# Fitting a helical minibinder to GrpE

This site on GrpE from Pirellulaceae posed a problem of matching shape and polarity along an extended helical surface. Leucines, valines and alanines lay among charged and polar side chains, so a binder had to cover nonpolar carbon without stranding polar groups away from water.

Target sequence: MNETESQPEDDVDFGDEGNAEAAIDQAHEAADAPETRDEEMIRLRGEVEAADKRVLQAQADAENFRKRLRRDSEDQLKFAALPLVGDILQVRDNLQRAIDAATSDSAAGLRDGVAMVVKQLDDTLAKYGVEPIPADGELFDPNFHEAISQMPHPEVEAGNVAHVAVGGYRMHGRVIRPAQVVVSTGAP

Starting design, a 64-residue minibinder: MDEQMLEKFKFMRLIKRLLRAIESSDLDEDWKERLIRDLEILFRLFDRFFAEAEEEEEEEEEEQ

Modelled complex:
Amino acid sequence: MNETESQPEDDVDFGDEGNAEAAIDQAHEAADAPETRDEEMIRLRGEVEAADKRVLQAQADAENFRKRLRRDSEDQLKFAALPLVGDILQVRDNLQRAIDAATSDSAAGLRDGVAMVVKQLDDTLAKYGVEPIPADGELFDPNFHEAISQMPHPEVEAGNVAHVAVGGYRMHGRVIRPAQVVVSTGAP
Amino acid sequence: MDEQMLEKFKFMRLIKRLLRAIESSDLDEDWKERLIRDLEILFRLFDRFFAEAEEEEEEEEEEQ
């Protein structure tokens, strides 16, 4: 028996040469029989048609797999920089925090220098499609904003953003992170 | 030099100048360490960011 390696968990197929030869002989006898030959031809044509349908289905499945793989690859290229942009924005937040914390007169020159770096960073990111999400004074929109608290505000209408705690960003229309905001409940 | 490369050099030069000013300052060491670390991280991230953009431009030109 030479077929065990070609049919792994299916090693039950033994004595096959004898069984295959007998099956061939039976098929020949059926094909020679007068009226059963016509019935067998109809059955075999049906089996060929079913096999053709299975081939077409497999071809469609393979094409769908290729399309999915190509789409995944294209998305991967388009947004490959997203993790890098996320890291850049975290560093930007830290720099902004340092600017806000540097209140002494002796730090003013360096604070201004850091602010120039942040501005240049923002300008460069904009050229690559990374844009801030408008938030200050805007109507709260859960697609772009995340409310971290709500509070009364004497001048901002209820439902509008009263304060932006952390700026949000989008890249080519895709939200990278929402703006974290405080929503006004209206005048106290 | 194209616009993106000029932008890269301007940004890198700005960061390096600021790092030198921070290192030579008499400001609080805690504040200096945080700024220096963050600026060095930004320098590396930005350098990689421009390198990836340059590769994309070269591939598009070769395909034409």
């Amino acid at each position: 028996m030479n077929e065990t390696e070609s049919q792994p968990e299916d090693d039950v197929d033994f004595g096959d040469e004898g069984n295959a030869e007998a099956a061939i002989d039976q098929a020949h006898e059926a094909a020679d029989a007068p009226e059963t030959r016509d019935e067998e031809m109809i059955r075999l044509r049906g089996e060929v048609e079913a096999a053709d349908k299975r081939v077409l289905q497999a071809q469609a499945d393979a094409e769908n797999f290729r399309k999915r793989l190509r789409r995944d690859s294209e998305d991967q290229l388009k947004f490959a920089a997203l993790p890098l942009v996320g890291d850049i924005l975290q560093v930007r937040d830290n720099l902004q925090r340092a600017i806000d914390a540097a209140t002494s007169d002796s730090a003013a020159g360096l604070r201004d220098g850091v602010a120039m770096v942040v501005k240049q960073l923002d300008d460069t990111l904009a050229k690559y499609g990374v844009e801030p999400i408008p938030a200050d004074g805007e109507l709260f929109d859960p697609n772009f904003h995340e409310a971290i608290s709500q509070m009364p505000h004497p001048e901002v209408e209820a439902g509008n953003v009263a304060h932006v705690a952390v700026g949000g960003y989008r890249m080519h229309g895709r939200v990278i992170r929402p703006a974290q905001v405080v929503v006004s409940t209206g005048a106290p | 030099m194209d616009e993106q490369m000029l932008e890269k050099f301007k940004f890198m030069r700005l960061i390096k100048r600021l790092l030198r000013a921070i290192e030579s300052s008499d400001l609080d060491e805690d504040w200096k360490e945080r700024l220096i670390r963050d600026l060095e991280i930004l320098f590396r991230l930005f350098d990689r960011f421009f390198a990836e953009a340059e590769e994309e431009e070269e591939e598009e030109e070769e395909e034409q």

All structures and binding outcomes here were computed by evaluating modelled interfaces, and none was measured. Each candidate was compared with the parent sequence, meaning the best design up to that point. Edited residues always belong to the binder.

## 1. Leu18Thr

Leu18Thr — predicted call: worse. Leu18, in the binder's first helix, had rested against the target's Gly113, Val114 and Val117. Threonine is shorter and brings a hydroxyl to that nonpolar patch, but the candidate could not be placed reliably, so the cause remained uncertain. The edit was not kept.

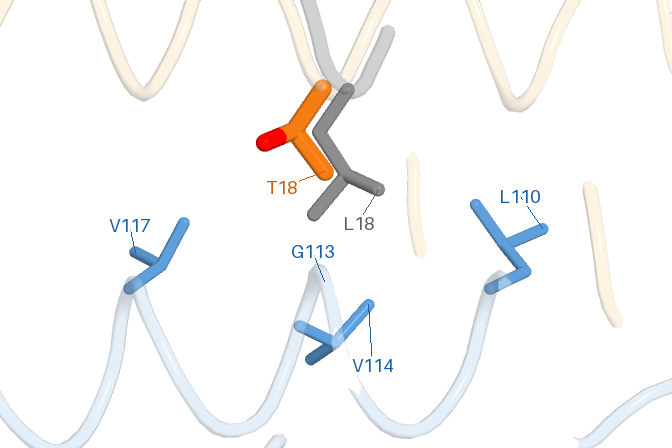
Leu18Thr near the target's Leu110, Gly113, Val114 and Val117, with the old side chain gray, the new one orange and target residues blue. Throughout, dashed lines are the polar contacts of just the one model drawn; some don't hold up in repeat predictions, and the text doesn't count them.

## 2. Ser25Thr

Predicted binding with Ser25Thr worsened. Ser25, in the loop between the binder's helices, had only grazed the target's Leu110. The new model was unreliable, and so faint a contact did not explain the loss.

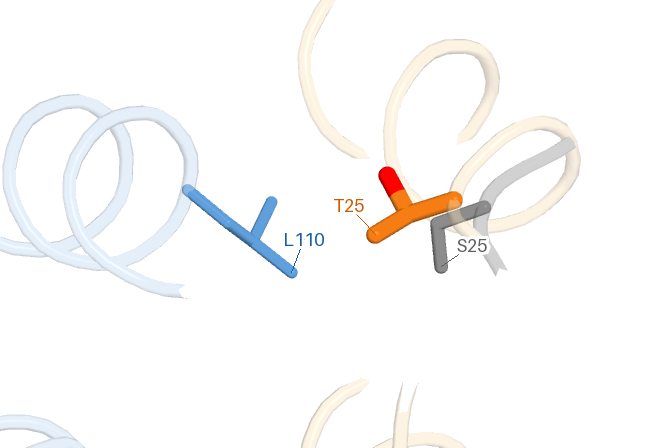
Ser25Thr beside the target's Leu110.

## 3. Ile15Pro, Leu18Asn and Asp38Pro

For Ile15Pro, Leu18Asn and Asp38Pro together, predicted binding to the target was lower. Ile15 and Leu18 had shared the target's Val117, while Asp38, in the second helix, had brushed the target's Val91, Asn94 and Leu95. Proline lacks the backbone NH needed for helical hydrogen bonding, so both helices may have suffered. No trustworthy complex emerged, and no single edit could be blamed.

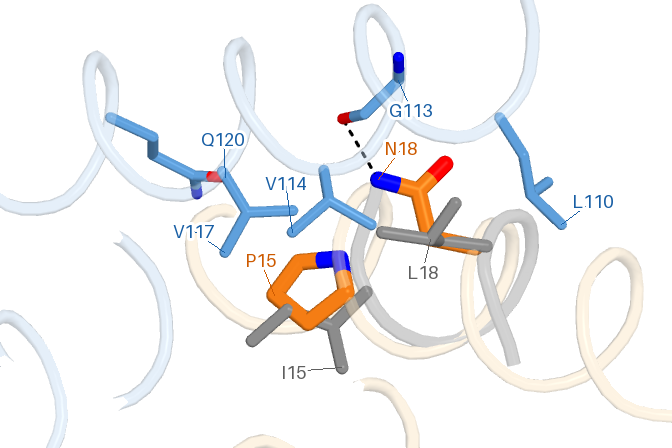
Leu18Asn and Ile15Pro near the target's Leu110, Gly113, Val114, Val117 and Gln120.

## 4. Ser25Asp

Variant Ser25Asp behaved in the model as a compromised binder. It put a charge in the loop near the target's Leu110, and its placement was uncertain. Since neutral threonine had also lost, the loop's own conformation may have favored serine.

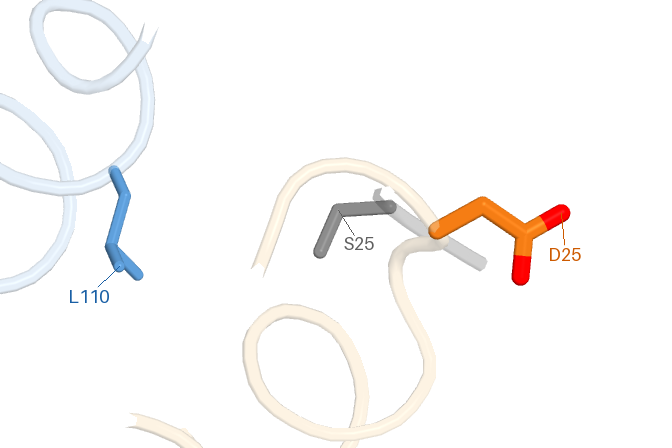
Ser25Asp beside the target's Leu110.

## 5. Glu7Lys, Leu14Ile and Asp38Glu

Glu7Lys, Leu14Ile and Asp38Glu — predicted call: worse. Glu7 had formed a salt bridge with the target's Lys127 and hydrogen bonds to its Gln120 and Thr124; lysine would face a like charge there. Leu14 had covered the target's Met116 and Val117, and Asp38 had made only light contact. Repulsion was plausible, but three simultaneous edits and an unresolved complex left it untested.

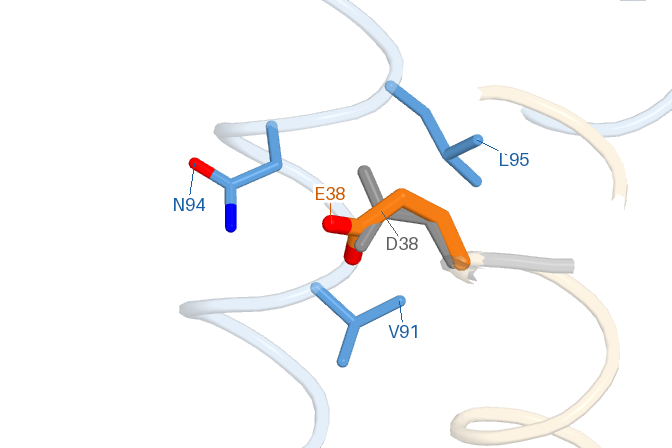
Asp38Glu near the target's Val91, Asn94 and Leu95.

## 6. Gln4Phe

Predicted binding with Gln4Phe held. Gln4, near the start of the first helix, had leaned against the target's Tyr128 and hydrogen-bonded to it. Phenylalanine kept the contact without the bond, suggesting that the bond was dispensable or that ring packing compensated. The parent sequence stayed unchanged.

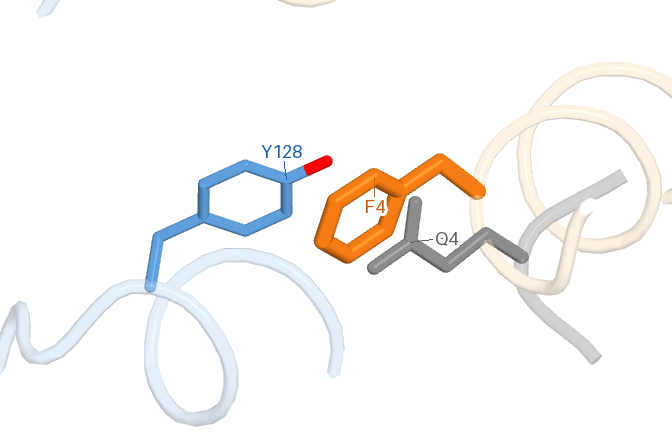
Gln4Phe beside the target's Tyr128.

## 7. Leu14Phe

For Leu14Phe, predicted binding to the target was lower. Leu14 had fitted against the target's Met116 and Val117. Phenylalanine is also hydrophobic, but its rigid ring may have been too bulky, although the model was too uncertain to show a clash.

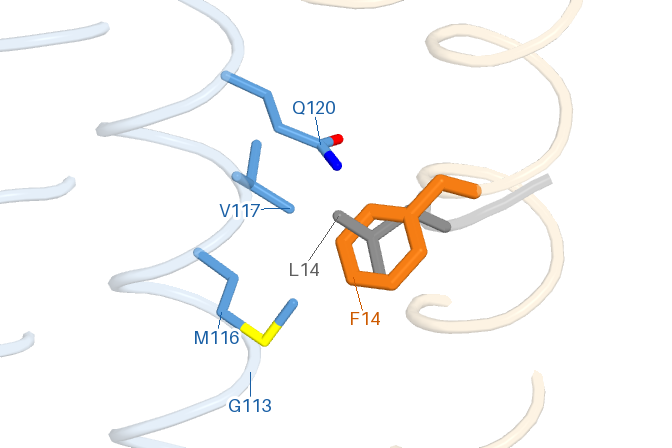
Leu14Phe near the target's Gly113, Met116, Val117 and Gln120.

## 8. Leu39Phe, Ile41Val and Leu42Ile

Variant Leu39Phe, Ile41Val, Leu42Ile behaved computationally as a compromised binder. In the second helix, Leu39 had met the target's Leu95, Ile41 its Val91, and Leu42 its Val91 and Leu121. All three positions stayed nonpolar, which suggested that shape mattered, but no dependable arrangement emerged and their effects could not be separated.

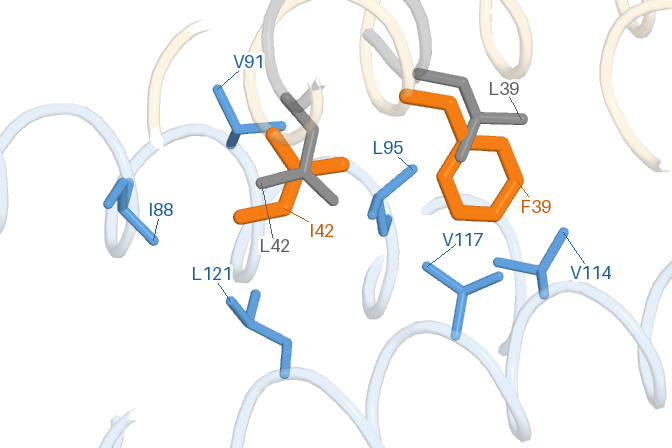
Leu42Ile and Leu39Phe, laid onto the earlier design's pose, near the target's Ile88, Val91, Leu95, Val114, Val117 and Leu121.

## 9. Leu35Phe

Leu35Phe — predicted call: worse. Leu35, in the second helix, had lain against the target's Val114. The candidate found no convincing position on the target; as at binder position 14, a ring may have crowded a space that suited leucine.

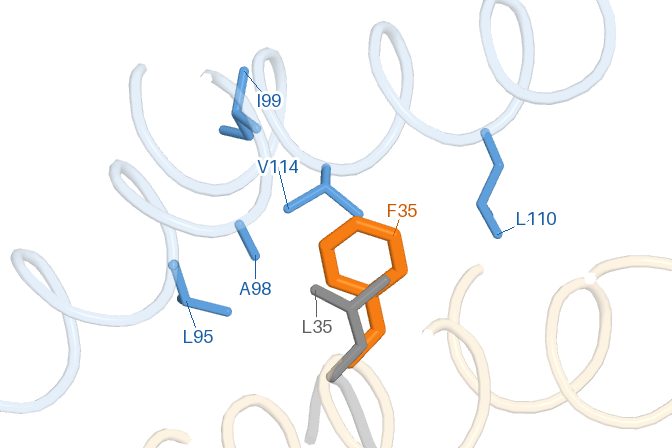
Leu35Phe near the target's Leu95, Ala98, Ile99, Leu110 and Val114.

## 10. Phe50Glu

Predicted binding with Phe50Glu worsened. Phe50, farther along the second helix, had contacted the target's Thr124 and Tyr128. Glutamate replaced a broad nonpolar face with a charge that is costly to remove from water. That probably hurt, though its own contacts could not be established.

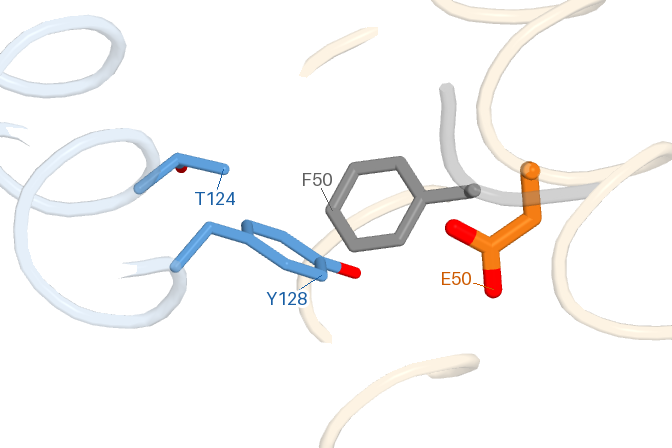
Phe50Glu near the target's Thr124 and Tyr128.

## 11. Glu7Asn, Leu35Met and Leu45His

For Glu7Asn, Leu35Met and Leu45His combined, predicted binding to the target was lower. Asparagine could not preserve Glu7's salt bridge to the target's Lys127, and methionine offered a more flexible partner for its Val114. Histidine brought a polar ring where Leu45 had met the target's Leu84, Asp87 and Ile88. The complex was poorly defined, and any of these could have contributed.

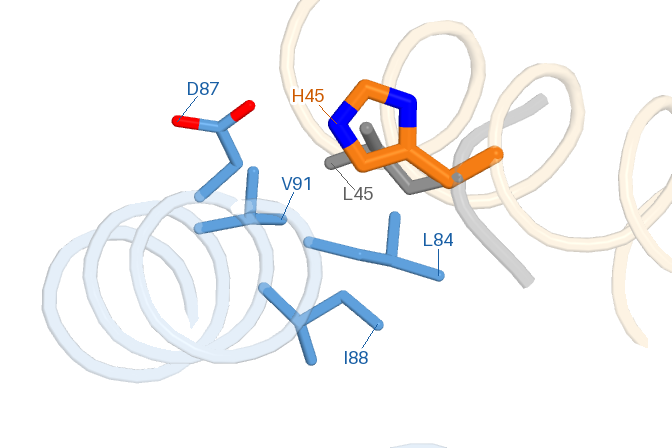
Leu45His near the target's Leu84, Asp87, Ile88 and Val91.

## 12. Asp38Glu

Variant Asp38Glu behaved in the model as a compromised binder. This isolated one edit from candidate 5 and showed that it was unfavorable alone. Asp38 had just skimmed the target's Val91, Asn94 and Leu95. Glutamate keeps the charge but reaches farther, so length may have mattered, although there was no reliable structure to check.

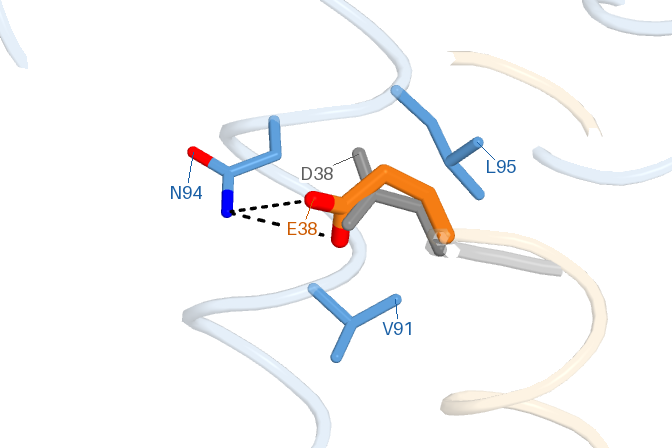
Asp38Glu alone, near the target's Val91, Asn94 and Leu95.

## 13. Ser25Asn, Leu42Gln and Phe50Tyr

Ser25Asn, Leu42Gln and Phe50Tyr — predicted call: worse. Glutamine put an amide where Leu42 had met the target's nonpolar Val91 and Leu121. Tyrosine added a hydroxyl to the ring that had touched the target's Thr124 and Tyr128, while asparagine altered the loop. Burying polar groups may have been costly, but the placement was doubtful and no edit was isolated.

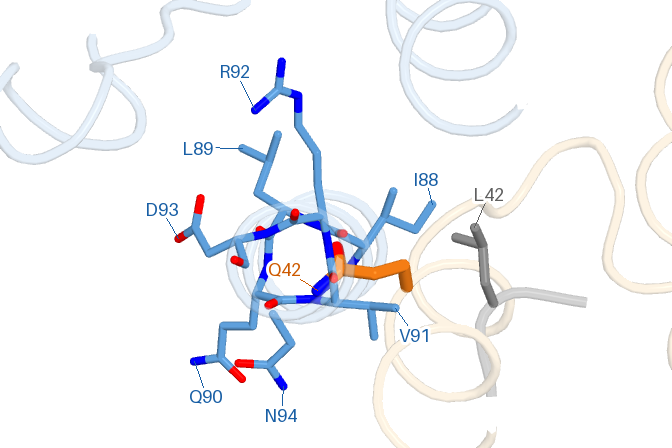
Leu42Gln, laid onto the earlier design's pose, near the target's Ile88, Val91 and Asn94.

## 14. Glu52Val

Predicted binding with Glu52Val improved. Glu52, in the second helix, had brushed the target's Ala81 and Leu84; valine lightly touched its Leu77 and Leu84. Meanwhile, the binder's Phe49 lost contact with the target's Leu84. Removing a charge beside nonpolar residues may have helped, though such light contacts explained little. This candidate became the parent sequence.

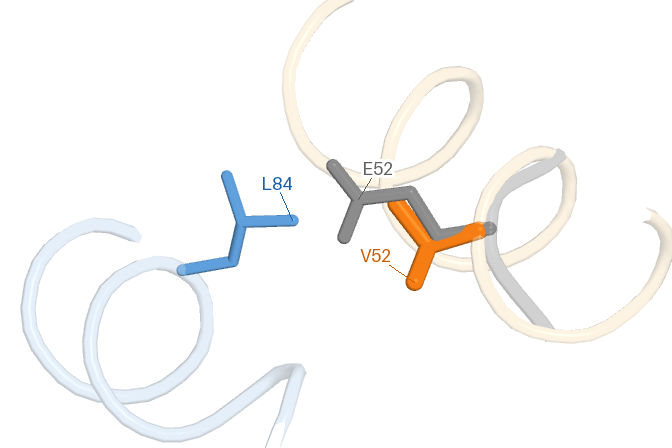
Glu52Val near the target's Leu84, with the old binder laid onto the new pose.

## 15. Asp38Thr, Phe49Ile and Glu60Arg

For Asp38Thr, Phe49Ile and Glu60Arg together, predicted binding to the target was much lower. In the new parent sequence, Asp38 had rested against the target's Asn94, and Phe49 had spanned its Ala81, Val85, Ile88 and Tyr128. Glu60 had no consistent partner. Losing the broad ring was a reasonable suspect, but the edits came together and gave no credible complex.

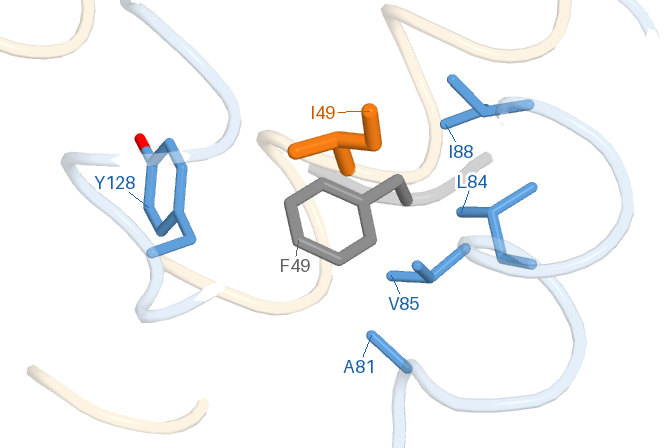
Phe49Ile near the target's Ala81, Leu84, Val85, Ile88 and Tyr128.

## 16. Leu45Val

Variant Leu45Val behaved computationally as a severely compromised binder. Leu45 had reached the target's Asp87 and Ile88. Valine is shorter and less favorable in a helix, so it may have left a gap or unsettled the backbone. The model was too uncertain to distinguish these possibilities.

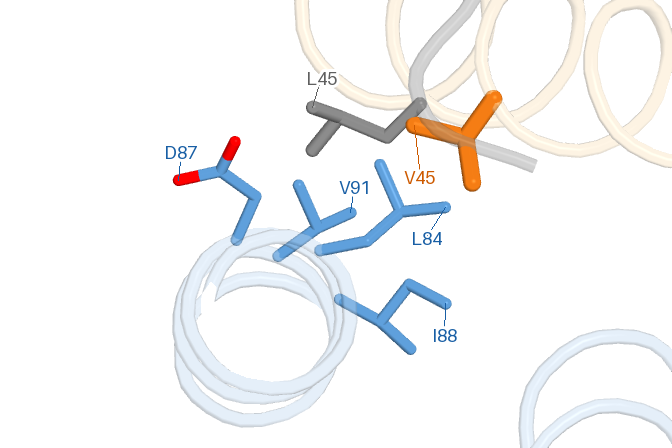
Leu45Val near the target's Leu84, Asp87, Ile88 and Val91.

## 17. Leu18Thr

Leu18Thr — predicted call: far better. Threonine kept leucine's contacts with the target's Val114 and Val117 but gave up its Gly113. Elsewhere, the binder's Phe50 gained contact with the target's Thr124, while the binder's Gln4, Phe11 and Ile22 lost their contacts with the target's Tyr128, Val117 and Leu110, respectively.

The same edit had lost in candidate 1, when the binder lacked Val52. Its value therefore seemed to depend on the background, perhaps through a shift in how the helices sat; the local contacts did not explain the reversal. The edit was carried forward.

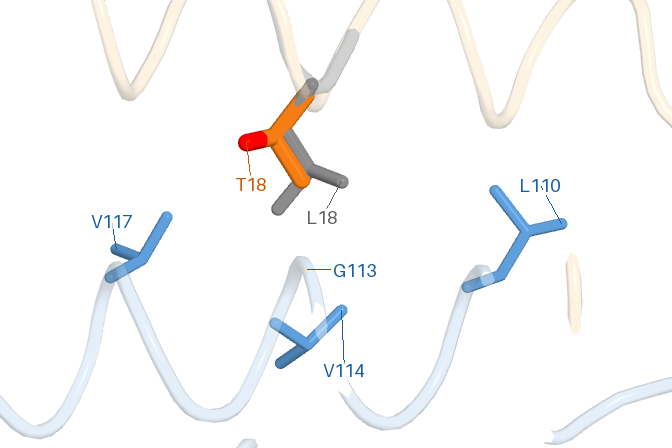
Leu18Thr near the target's Leu110, Gly113, Val114 and Val117.

## 18. Ile22Ala, Glu63Leu and Gln64Ser

Predicted binding with Ile22Ala, Glu63Leu and Gln64Ser improved. In the first helix, Ile22 had only grazed the target's Leu110 and Val114, whereas alanine settled against that Leu110. At the binder's C-terminal end, previously unengaged, Leu63 lay against the target's Arg70 and Ser64 brushed it.

Elsewhere, the binder's Leu27 gained contact with the target's Ser106. The binder's Trp31 gained contact with the target's Leu110 and a hydrogen bond to the backbone of its Ala98. A smaller residue 22 may have allowed a closer approach, but credit belonged to the three edits jointly, and all were kept.

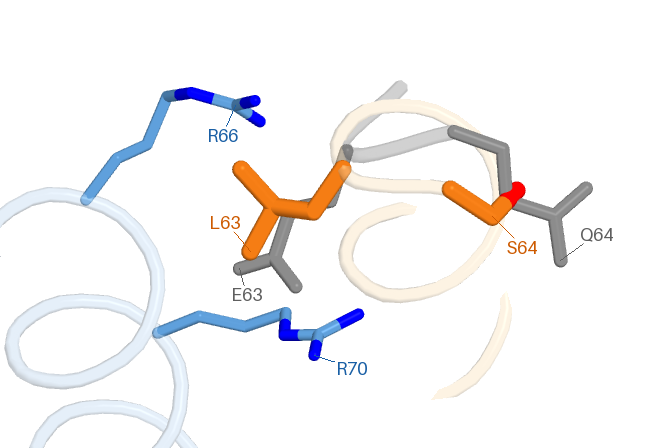
Glu63Leu and Gln64Ser near the target's Arg66 and Arg70.

## The resulting design

The best design carried Leu18Thr, Ile22Ala, Glu52Val, Glu63Leu and Gln64Ser. It was predicted to bind far better than the start, with a confidently modelled interface.

Final sequence: MDEQMLEKFKFMRLIKRTLRAAESSDLDEDWKERLIRDLEILFRLFDRFFAVAEEEEEEEEELS

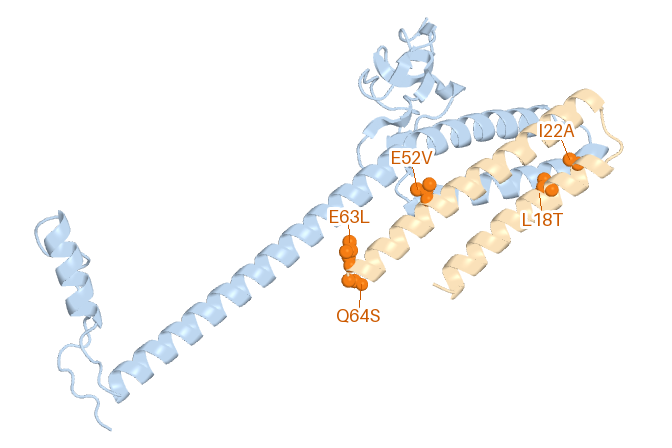
The whole final complex, with the target pale blue, the binder pale orange and side chains that differ from the start as orange spheres.

## What this target wants from a binder

The predictions favored a hydrophobic interface built from side chains of particular shapes. Single edits supported leucine at binder positions 14, 35 and 45, facing the target's Met116 and Val117, Leu110 and Val114, and Asp87 and Ile88, respectively. They also supported the binder's Phe50 against the target's Thr124. With less direct evidence, the binder's Leu39, Ile41 and Leu42 covered the target's Val91 and Leu95, while its aromatic Phe11, Phe46 and Phe49 covered the patch around the target's Ile88, Leu121 and Tyr128.

Polar contacts in the favored model joined the binder's Glu7 to the target's Lys127, its Asp38 to the target's Asn94, and its Trp31 to the backbone of the target's Ala98. The predictions also preferred serine at binder position 25, valine at 52 and, with that valine present, threonine at 18. Ala22, Leu63 and Ser64 of the binder were supported only as a group.

The predictions disfavored phenylalanine at binder positions 14 and 35, valine at 45, and glutamate at 38 or 50. Combinations that put prolines in the helices or polar groups against nonpolar patches also fared poorly. Most of these losses came without a reliable structure, so they indicated what to avoid more firmly than why.